Designing an antibody Fv against the toxin YoeB

A lone histidine sits on a helix among the glutamates of our site, offering a ring that can both pack and hydrogen-bond. It belongs to the toxin YoeB from the Parcubacteria group.

Here is the target: MYTLSPTRRYVDAAKKFNEKTKEKLKAQHELLAENPFHPSLRTKPLKGKLRGIFSFRIGRDRRGLFAINTQDKIIELLRLDWRSRIYQ

And here is the starting Fv: VH: QVQLVQSGAEVKKPGASVKVSCKASGYTSRNRYINWVRQAPGQGLEWMGLINTADGETNYAQKLQGRVTMTTDTSTSTAYMELRSLRSDDTAVYYCARDNKIGVMDYWGQGTLVTVSS VL: DIQMTQSPSSLSASVGDRVTITCKASQNIRNVLGWYQQKPGKAPKRLIYSAFFLLSGVPSRFSGSGSGTEFTLTISNLQPEDFATYYCQQNLKYPWTFGQGTKLEIK

Predicted structure:
């Protein structure tokens, strides 16, 4: 099982979510800790400048970015944003 | 809603063993880890170890290695912590705690007082 | 083992006050820190995971901050139910370790 380690940027974005979206985010955090490739996350590896980073889904409109530190069993939570903006 | 119900208080002599039970009820089919934490009278919390209920893997605090055994019985949704070679400084309230899959302890048993005295 | 040191060991405050409790780790623990509240005779209750995130049902007057080796729990607008003992815990590296506790008392 993985431990979640958020960045300040991730936390600041999460604080702006309404309560419904925060509950969805908590559910996705539980799945990430159990298995970062759980089907309900819709995890995708990123390419180019973001190689080595993954995205996961929060509802229809939001995405999160994370990296996996397999040695320490840590998921680094990097960013949260609208899916239209998350890859910029 | 998950509830953890622990076995009753026990009084033991030095050198004996104690086995505390922790039965999960309610929403428990997906519990992954049961932690054991103890608290001596008037003192802080001390993590003792954990067990992965899916495969029985354990991690124990180094100072308790060799004296503690944690097990599960999935048919009864019950976890056990056995502490052997008891000393007077093992007098404490012993808690079981289940994490909620985000790597945190979220549900706690009511605690079990174990008193070790001559 | 990673040692967790809380300060202060105790403090007194009034309803409506803002208080801050500090936790220092002996090694870098990234953001892998939880905060717990415990009332006399009861099991601890988790308030915060990953240094920042409130668990469901925890009032927004609680907040966490910090990273690396220094962390804070802040309680704004103290309520009567907030008078308790508070613990930090790291869960980055086994064995998981708690701070020694901070007792928050009513003035």
């Amino acid at each position: 099982m993985y431990t979640l380690s958020p960045t300040r940027r991730y936390v600041d974005a999460a604080k702006k979510f309404n309560e419904k979206t925060k509950e969805k985010l908590k559910a996705q955090h539980e799945l990430l800790a159990e298995n970062p490739f759980h089907p309900s996350l819709r995890t995708k590896p990123l390419k180019g400048k973001l190689r080595g980073i993954f995205s996961f889904r929060i509802g229809r409109d939001r995405r999160g970015l994370f990296a996996i530190n397999t040695q320490d069993k840590i998921i680094e939570l990097l960013r949260l944003d609208w899916r239209s903006r998350i890859y910029q | 809603q998950v509830q953890l119900v622990q076995s009753g208080a026990e009084v033991k002599k030095p050198g004996a063993s104690v086995k505390v039970s922790c039965k999960a009820s309610g929403y428990t089919s997906r519990n992954r880890y049961i932690n054991w934490v103890r608290q001596a009278p008037g003192q802080g919390l001390e993590w003792m170890g954990l067990i992965n209920t899916a495969d029985g893997e354990t991690n124990y605090a180094q100072k308790l290695q060799g004296r503690v055994t944690m097990t599960t019985d999935t048919s009864t949704s019950t976890a056990y912590m056995e502490l052997r070679s008891l000393r007077s400084d093992d007098t404490a309230v012993y808690y079981c705690a289940r994490d909620n899959k985000i790597g945190v302890m979220d549900y706690w048993g009511q605690g079990t007082l174990v008193t070790v005295s001559s | 083992d990673i040692q967790m040191t809380q300060s202060p060991s105790s403090l007194s405050a009034s309803v409506g006050d803002r208080v801050t409790i500090t936790c220092k780790a002996s090694q870098n623990i990234r953001n892998v820190l939880g905060w717990y509240q415990q009332k006399p005779g009861k099991a601890p209750k988790r308030l915060i995971y990953s240094a920042f995130f409130l668990l469901s049902g925890v009032p927004s007057r609680f907040s966490g901050s910090g990273s690396g080796t220094e962390f804070t729990l802040t309680i704004s607008n103290l309520q009567p139910e907030d008078f308790a003992t508070y613990y930090c815990q790291q869960n980055l590296k086994y064995p998981w370790t708690f701070g020694q506790g901070t007792k928050l008392e009513i003035k």

Every structure and outcome here comes from computation, with nothing measured at the bench. Binder residues are marked heavy or light and numbered sequentially along each chain. Each round mutates the best design so far, the template.

1. In the light Y49->R/F53->Y variant, the binder's predicted hold on the target is weaker. A framework ring gives way to a positive charge, and a CDR-L2 ring gains a hydroxyl. Neither design can be placed reliably on the target, so contacts offer no explanation.

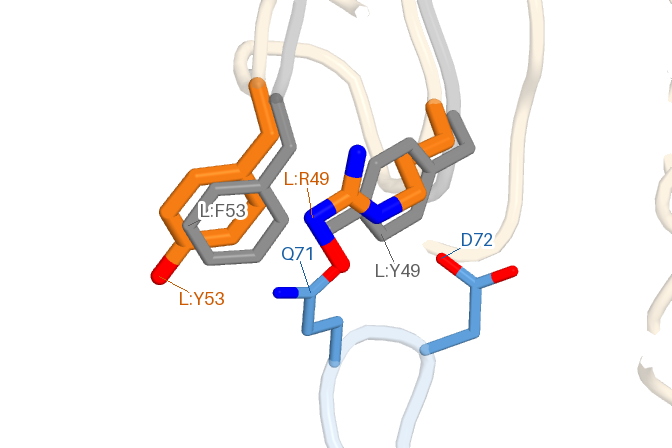
Light Y49->R/F53->Y near target Q71 and D72, with the old binder laid onto the new pose, old side chains gray, new ones orange and target residues blue. In every panel, a dashed line is a polar contact in that particular model; a bond that most other predictions lack is treated as absent in the text.

2. Under heavy N100->G/light N31->A, the modelled interface becomes far stronger. A definite pose emerges: light A31 in CDR-L1 hydrogen-bonds through its backbone to target S5 and rests against P6, while heavy G100 in CDR-H3 grazes target M1. Smaller residues may let the loops settle, though we cannot divide the credit. This becomes the template.

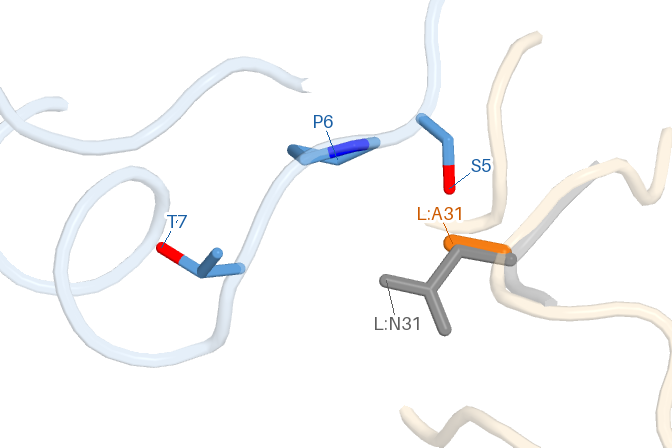
Light N31->A beside target S5, P6 and T7.

3. Once light R30->P/F52->N is in the sequence, predicted affinity is far lower. In the template, light R30 lies against target I74 and forms a salt bridge with E76, while light F52 covers target P6 and V11. The variant has no reliable pose, plausibly because both charge pairing and nonpolar cover are gone.

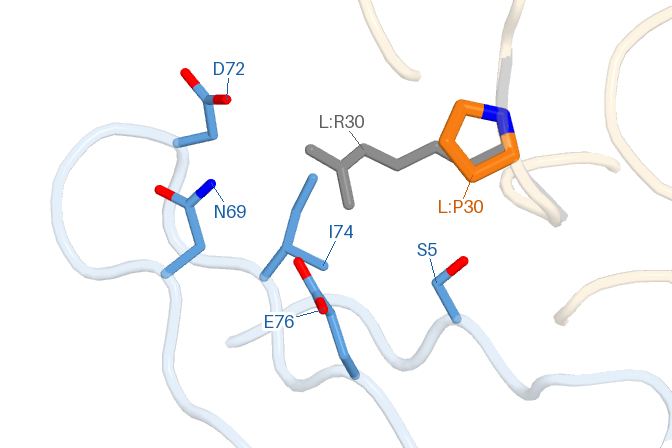
Light R30->P, laid onto the earlier pose, near target I74 and E76.

4. The computed outcome of heavy I102->F/light Y49->F is a loss of binding. Heavy F102 keeps the isoleucine's contacts with target H29 and E30 and adds L4 and A33. Light F49, however, lacks the hydroxyl that bonded to H29, our target histidine. That loss may outweigh the added packing, or the larger CDR-H3 residue may itself fit poorly.

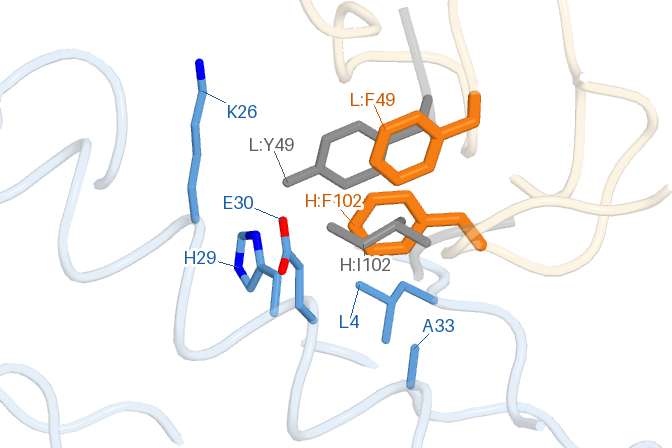
Heavy I102->F/light Y49->F with target L4, H29, E30 and A33.

5. Here's the takeaway for heavy K101->R/light L92->D: predicted binding holds roughly steady. Heavy R101 adds a salt bridge to target E30, which the lysine only leaned on. Light 92, in CDR-L3, skims target I74 either way, and light R30 switches its salt bridge from target E76 to D72. Gains and costs may cancel, and the template stays.

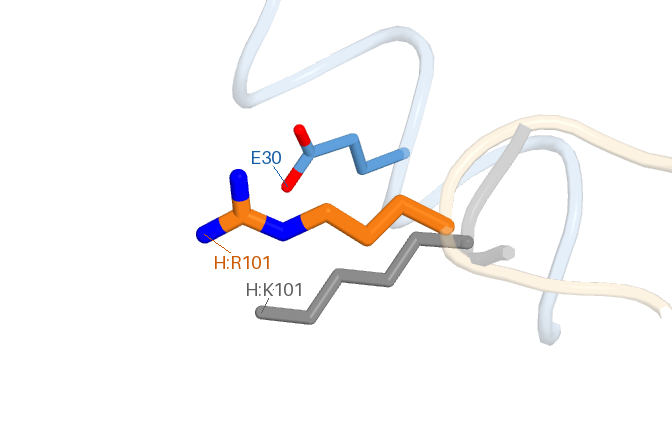
Heavy K101->R beside target E30.

6. In the heavy K101->R/D106->V variant, the binder's modelled hold is stronger. Heavy R101 now pairs with target E30 and E34, as suits arginine's broad charged tip, and heavy I102 reaches target L4. Heavy 106 makes no lasting target contact before or after, so any contribution from it is probably indirect. Both mutations enter the template.

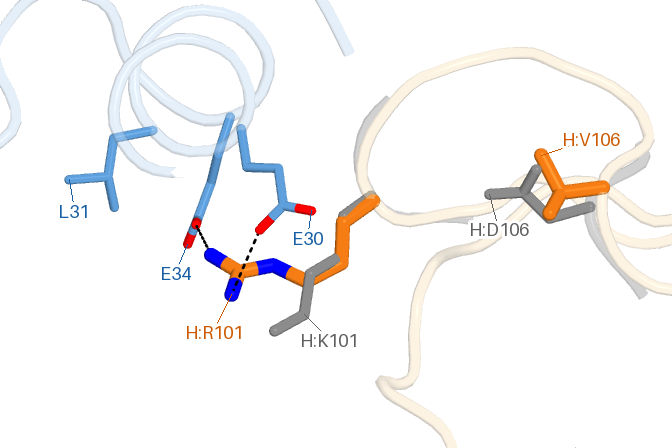
Heavy K101->R/D106->V with target E30, L31 and E34.

7. Under heavy R101->K/light R30->N, the interface is expected to weaken. The lysine still touches target E30 but loses the salt bridges. Light N30 gives up target I74 and E76 and merely brushes S5. Charge pairing disappears on both helix and strand, and either loss could matter.

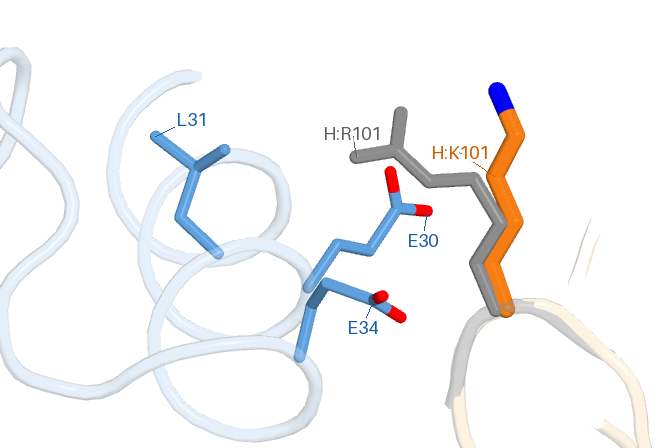
Heavy R101->K near target E30, L31 and E34.

8. Once heavy R101->K/light A31->N is in place, computed affinity is much lower. The heavy 101 salt bridges go again. Light N31 stays against target P6 but loses the backbone hydrogen bond to S5, and light R30 slips off target I74. Perhaps asparagine is too large to let CDR-L1 sit close.

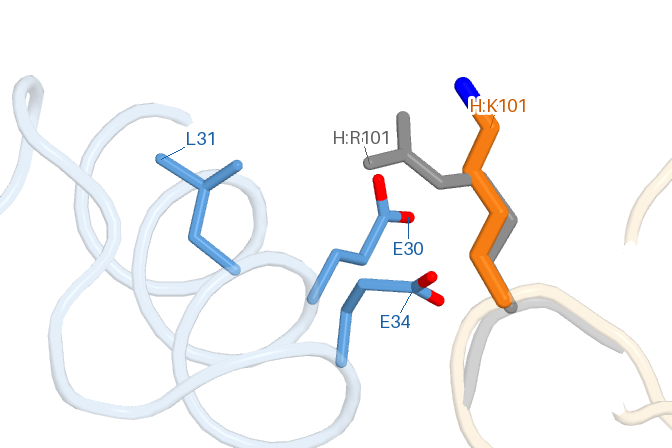
Heavy R101->K alongside target E30, L31 and E34.

9. The predicted outcome of heavy I102->L/light S50->Y is a large loss of binding. In the template, heavy I102 meets target L4, H29 and E30, while light S50 hydrogen-bonds to the target's L4 backbone and nestles against P6. The variant cannot be placed with confidence. Tyrosine may overfill the serine's space, though leucine's different branching could contribute.

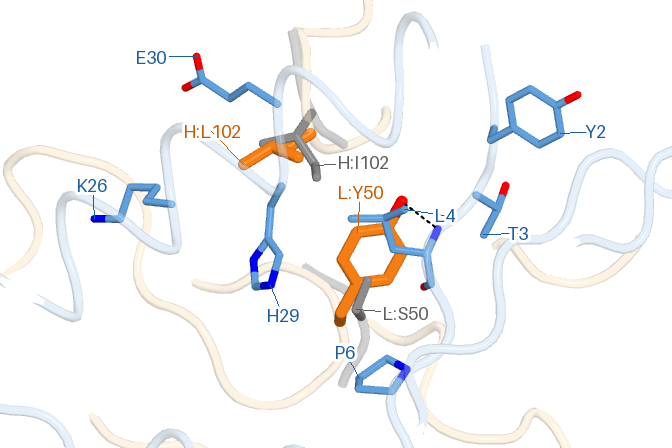
Heavy I102->L/light S50->Y with target L4, P6, H29 and E30.

10. For heavy R101->S, the takeaway is that predicted binding deteriorates. Serine still touches target E30 but cannot form the salt bridges to E30 and E34. Heavy R32 picks up target E34, apparently without making up the difference. This single mutation suggests that arginine's reach and charge are useful here.

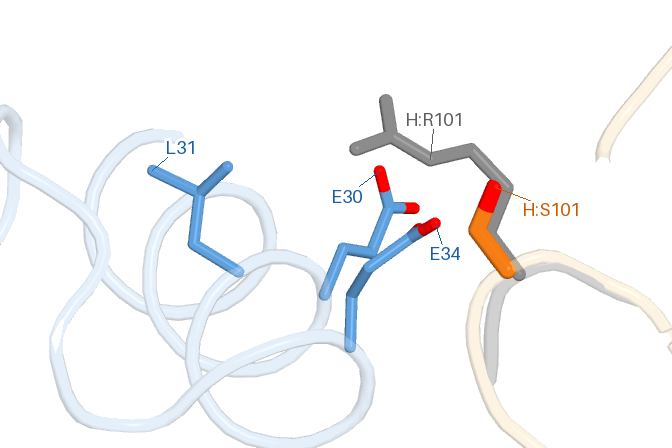
Heavy R101->S near target E30, L31 and E34.

11. In the heavy I102->A variant, the binder's computed hold is stronger. Alanine keeps target L4 and lets go of H29 and E30. Its neighbours rearrange: heavy R101 leaves the glutamates for target M1, Y2 and T3, heavy R32 forms a salt bridge with target E30, and heavy Y33 replaces heavy D99 against target M1. Less bulk seems to allow a better overall fit. This is our new template.

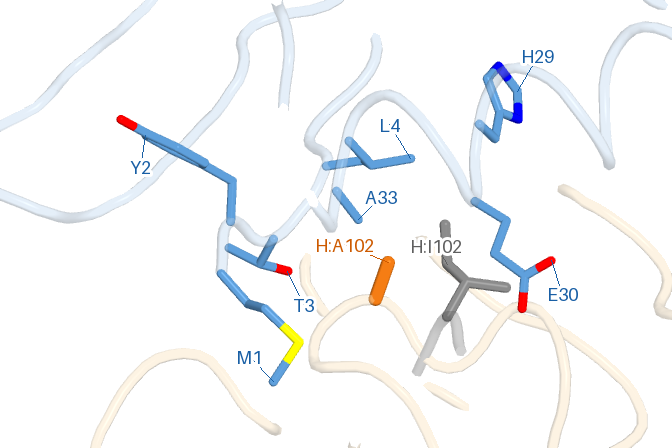
Heavy I102->A among target M1, Y2, T3, L4, H29 and E30.

12. Under heavy R101->Q, the modelled interface becomes weaker. Where arginine lies along target M1, Y2 and T3, glutamine only skims M1, Y2 and E30. Heavy R32 loses its salt bridge, and light Y49 leaves target K26. Even without salt bridges of its own, arginine appears valuable for its long packing surface.

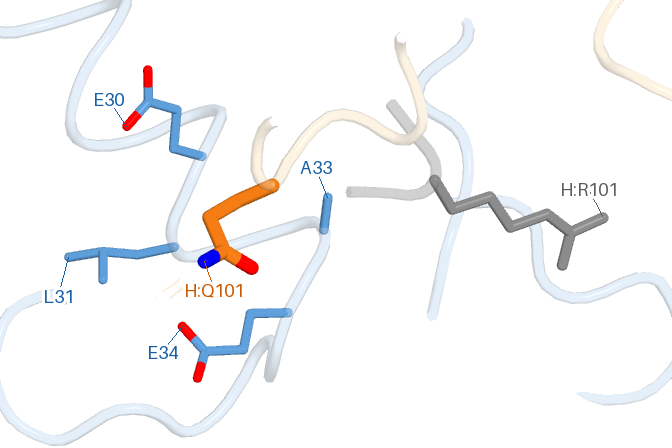
Heavy R101->Q near target E30 and E34, with the old binder laid onto the new pose.

13. Once light S56->E is in the sequence, expected affinity is lower. This CDR-L2 serine hydrogen-bonds to target E23, whereas glutamate puts a negative charge beside that acid. Repulsion and the lost bond are the likely costs, and light Y49 also parts from target K26.

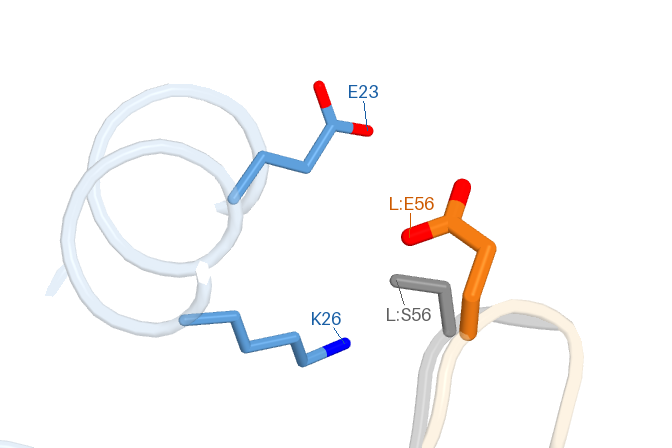
Light S56->E beside target E23 and K26.

14. The outcome of heavy Y33->I/light A31->Q is a large predicted loss of binding. Heavy 33, in CDR-H1, touches target M1 either way. Light Q31 keeps target P6 and still bonds to S5, but no longer through its own backbone. Heavy R101 loses target T3, and light Y49 loses target K26. As with asparagine, extra size at light 31 may displace the loop, although the lost heavy-chain ring could also count.

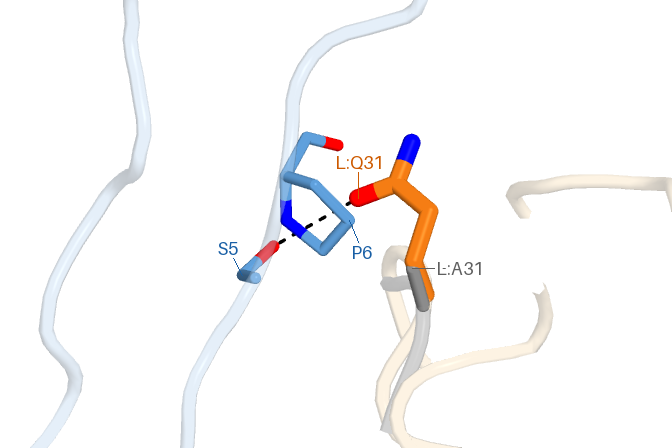
Light A31->Q beside target S5 and P6.

15. Here's the takeaway for light L55->G/S56->A: modelled binding deteriorates sharply. Alanine has no hydroxyl for target E23. Light 55 hardly meets target K26 in either form, but glycine may loosen CDR-L2. Farther away, heavy R101 shifts from target M1 and Y2 to E30, and heavy R32 loses its salt bridge.

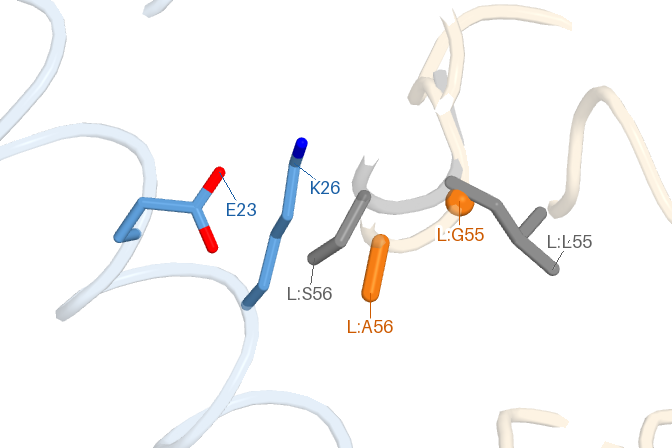
Light L55->G/S56->A near target E23 and K26.

16. In the heavy N31->K/R101->K variant, the binder's predicted hold is far weaker. Heavy 31 loses its contact with target M1, and heavy 101 abandons target M1, Y2 and T3 for E30. Heavy V104 and light Y49 both come away from target K26. A looser grip on the target's N-terminus may explain the drop, with either mutation or both responsible.

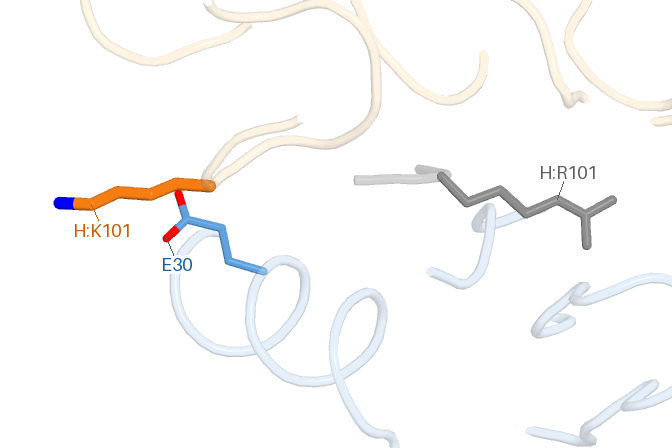
Heavy R101->K near target E30, with the old binder laid onto the new pose.

The best design overall is the template from round 11, carrying heavy N100->G/K101->R/I102->A/D106->V and light N31->A. Its interface is modelled with confidence, and it is predicted to bind far better than the start.

Here is its sequence: VH: QVQLVQSGAEVKKPGASVKVSCKASGYTSRNRYINWVRQAPGQGLEWMGLINTADGETNYAQKLQGRVTMTTDTSTSTAYMELRSLRSDDTAVYYCARDGRAGVMVYWGQGTLVTVSS VL: DIQMTQSPSSLSASVGDRVTITCKASQNIRAVLGWYQQKPGKAPKRLIYSAFFLLSGVPSRFSGSGSGTEFTLTISNLQPEDFATYYCQQNLKYPWTFGQGTKLEIK

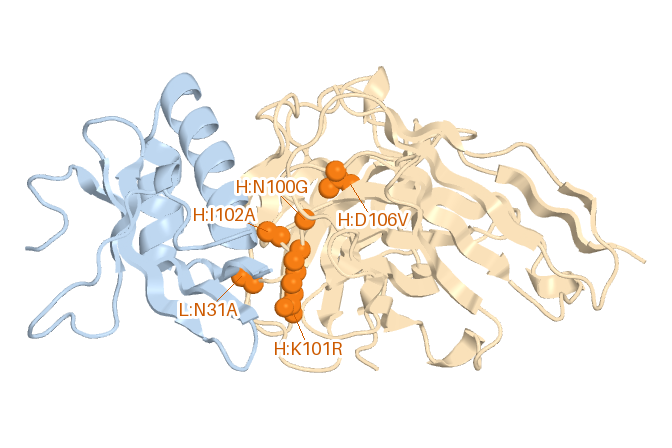
The whole final complex, with the target pale blue, the binder pale orange and side chains that differ from the start as orange spheres.

So what does this target want? Along its L4 to P6 strand, the predictions favor small residues: alanine at heavy 102 and, judging from paired mutations, alanine at light 31 and serine at light 50. Beside them, the rings of light F52 and F53 cover target P6. Arginine is preferred at heavy 101, lying along the target's N-terminus.

Around that core, the predictions favor matched polar partners: light R30 for target E76, heavy R32 for target E30, the hydroxyl of light S56 for target E23, and that of light Y49 for target H29. They argue against bulk beside the strand, shorter replacements for the arginines at heavy 101 and light 30, and a negative charge facing target E23.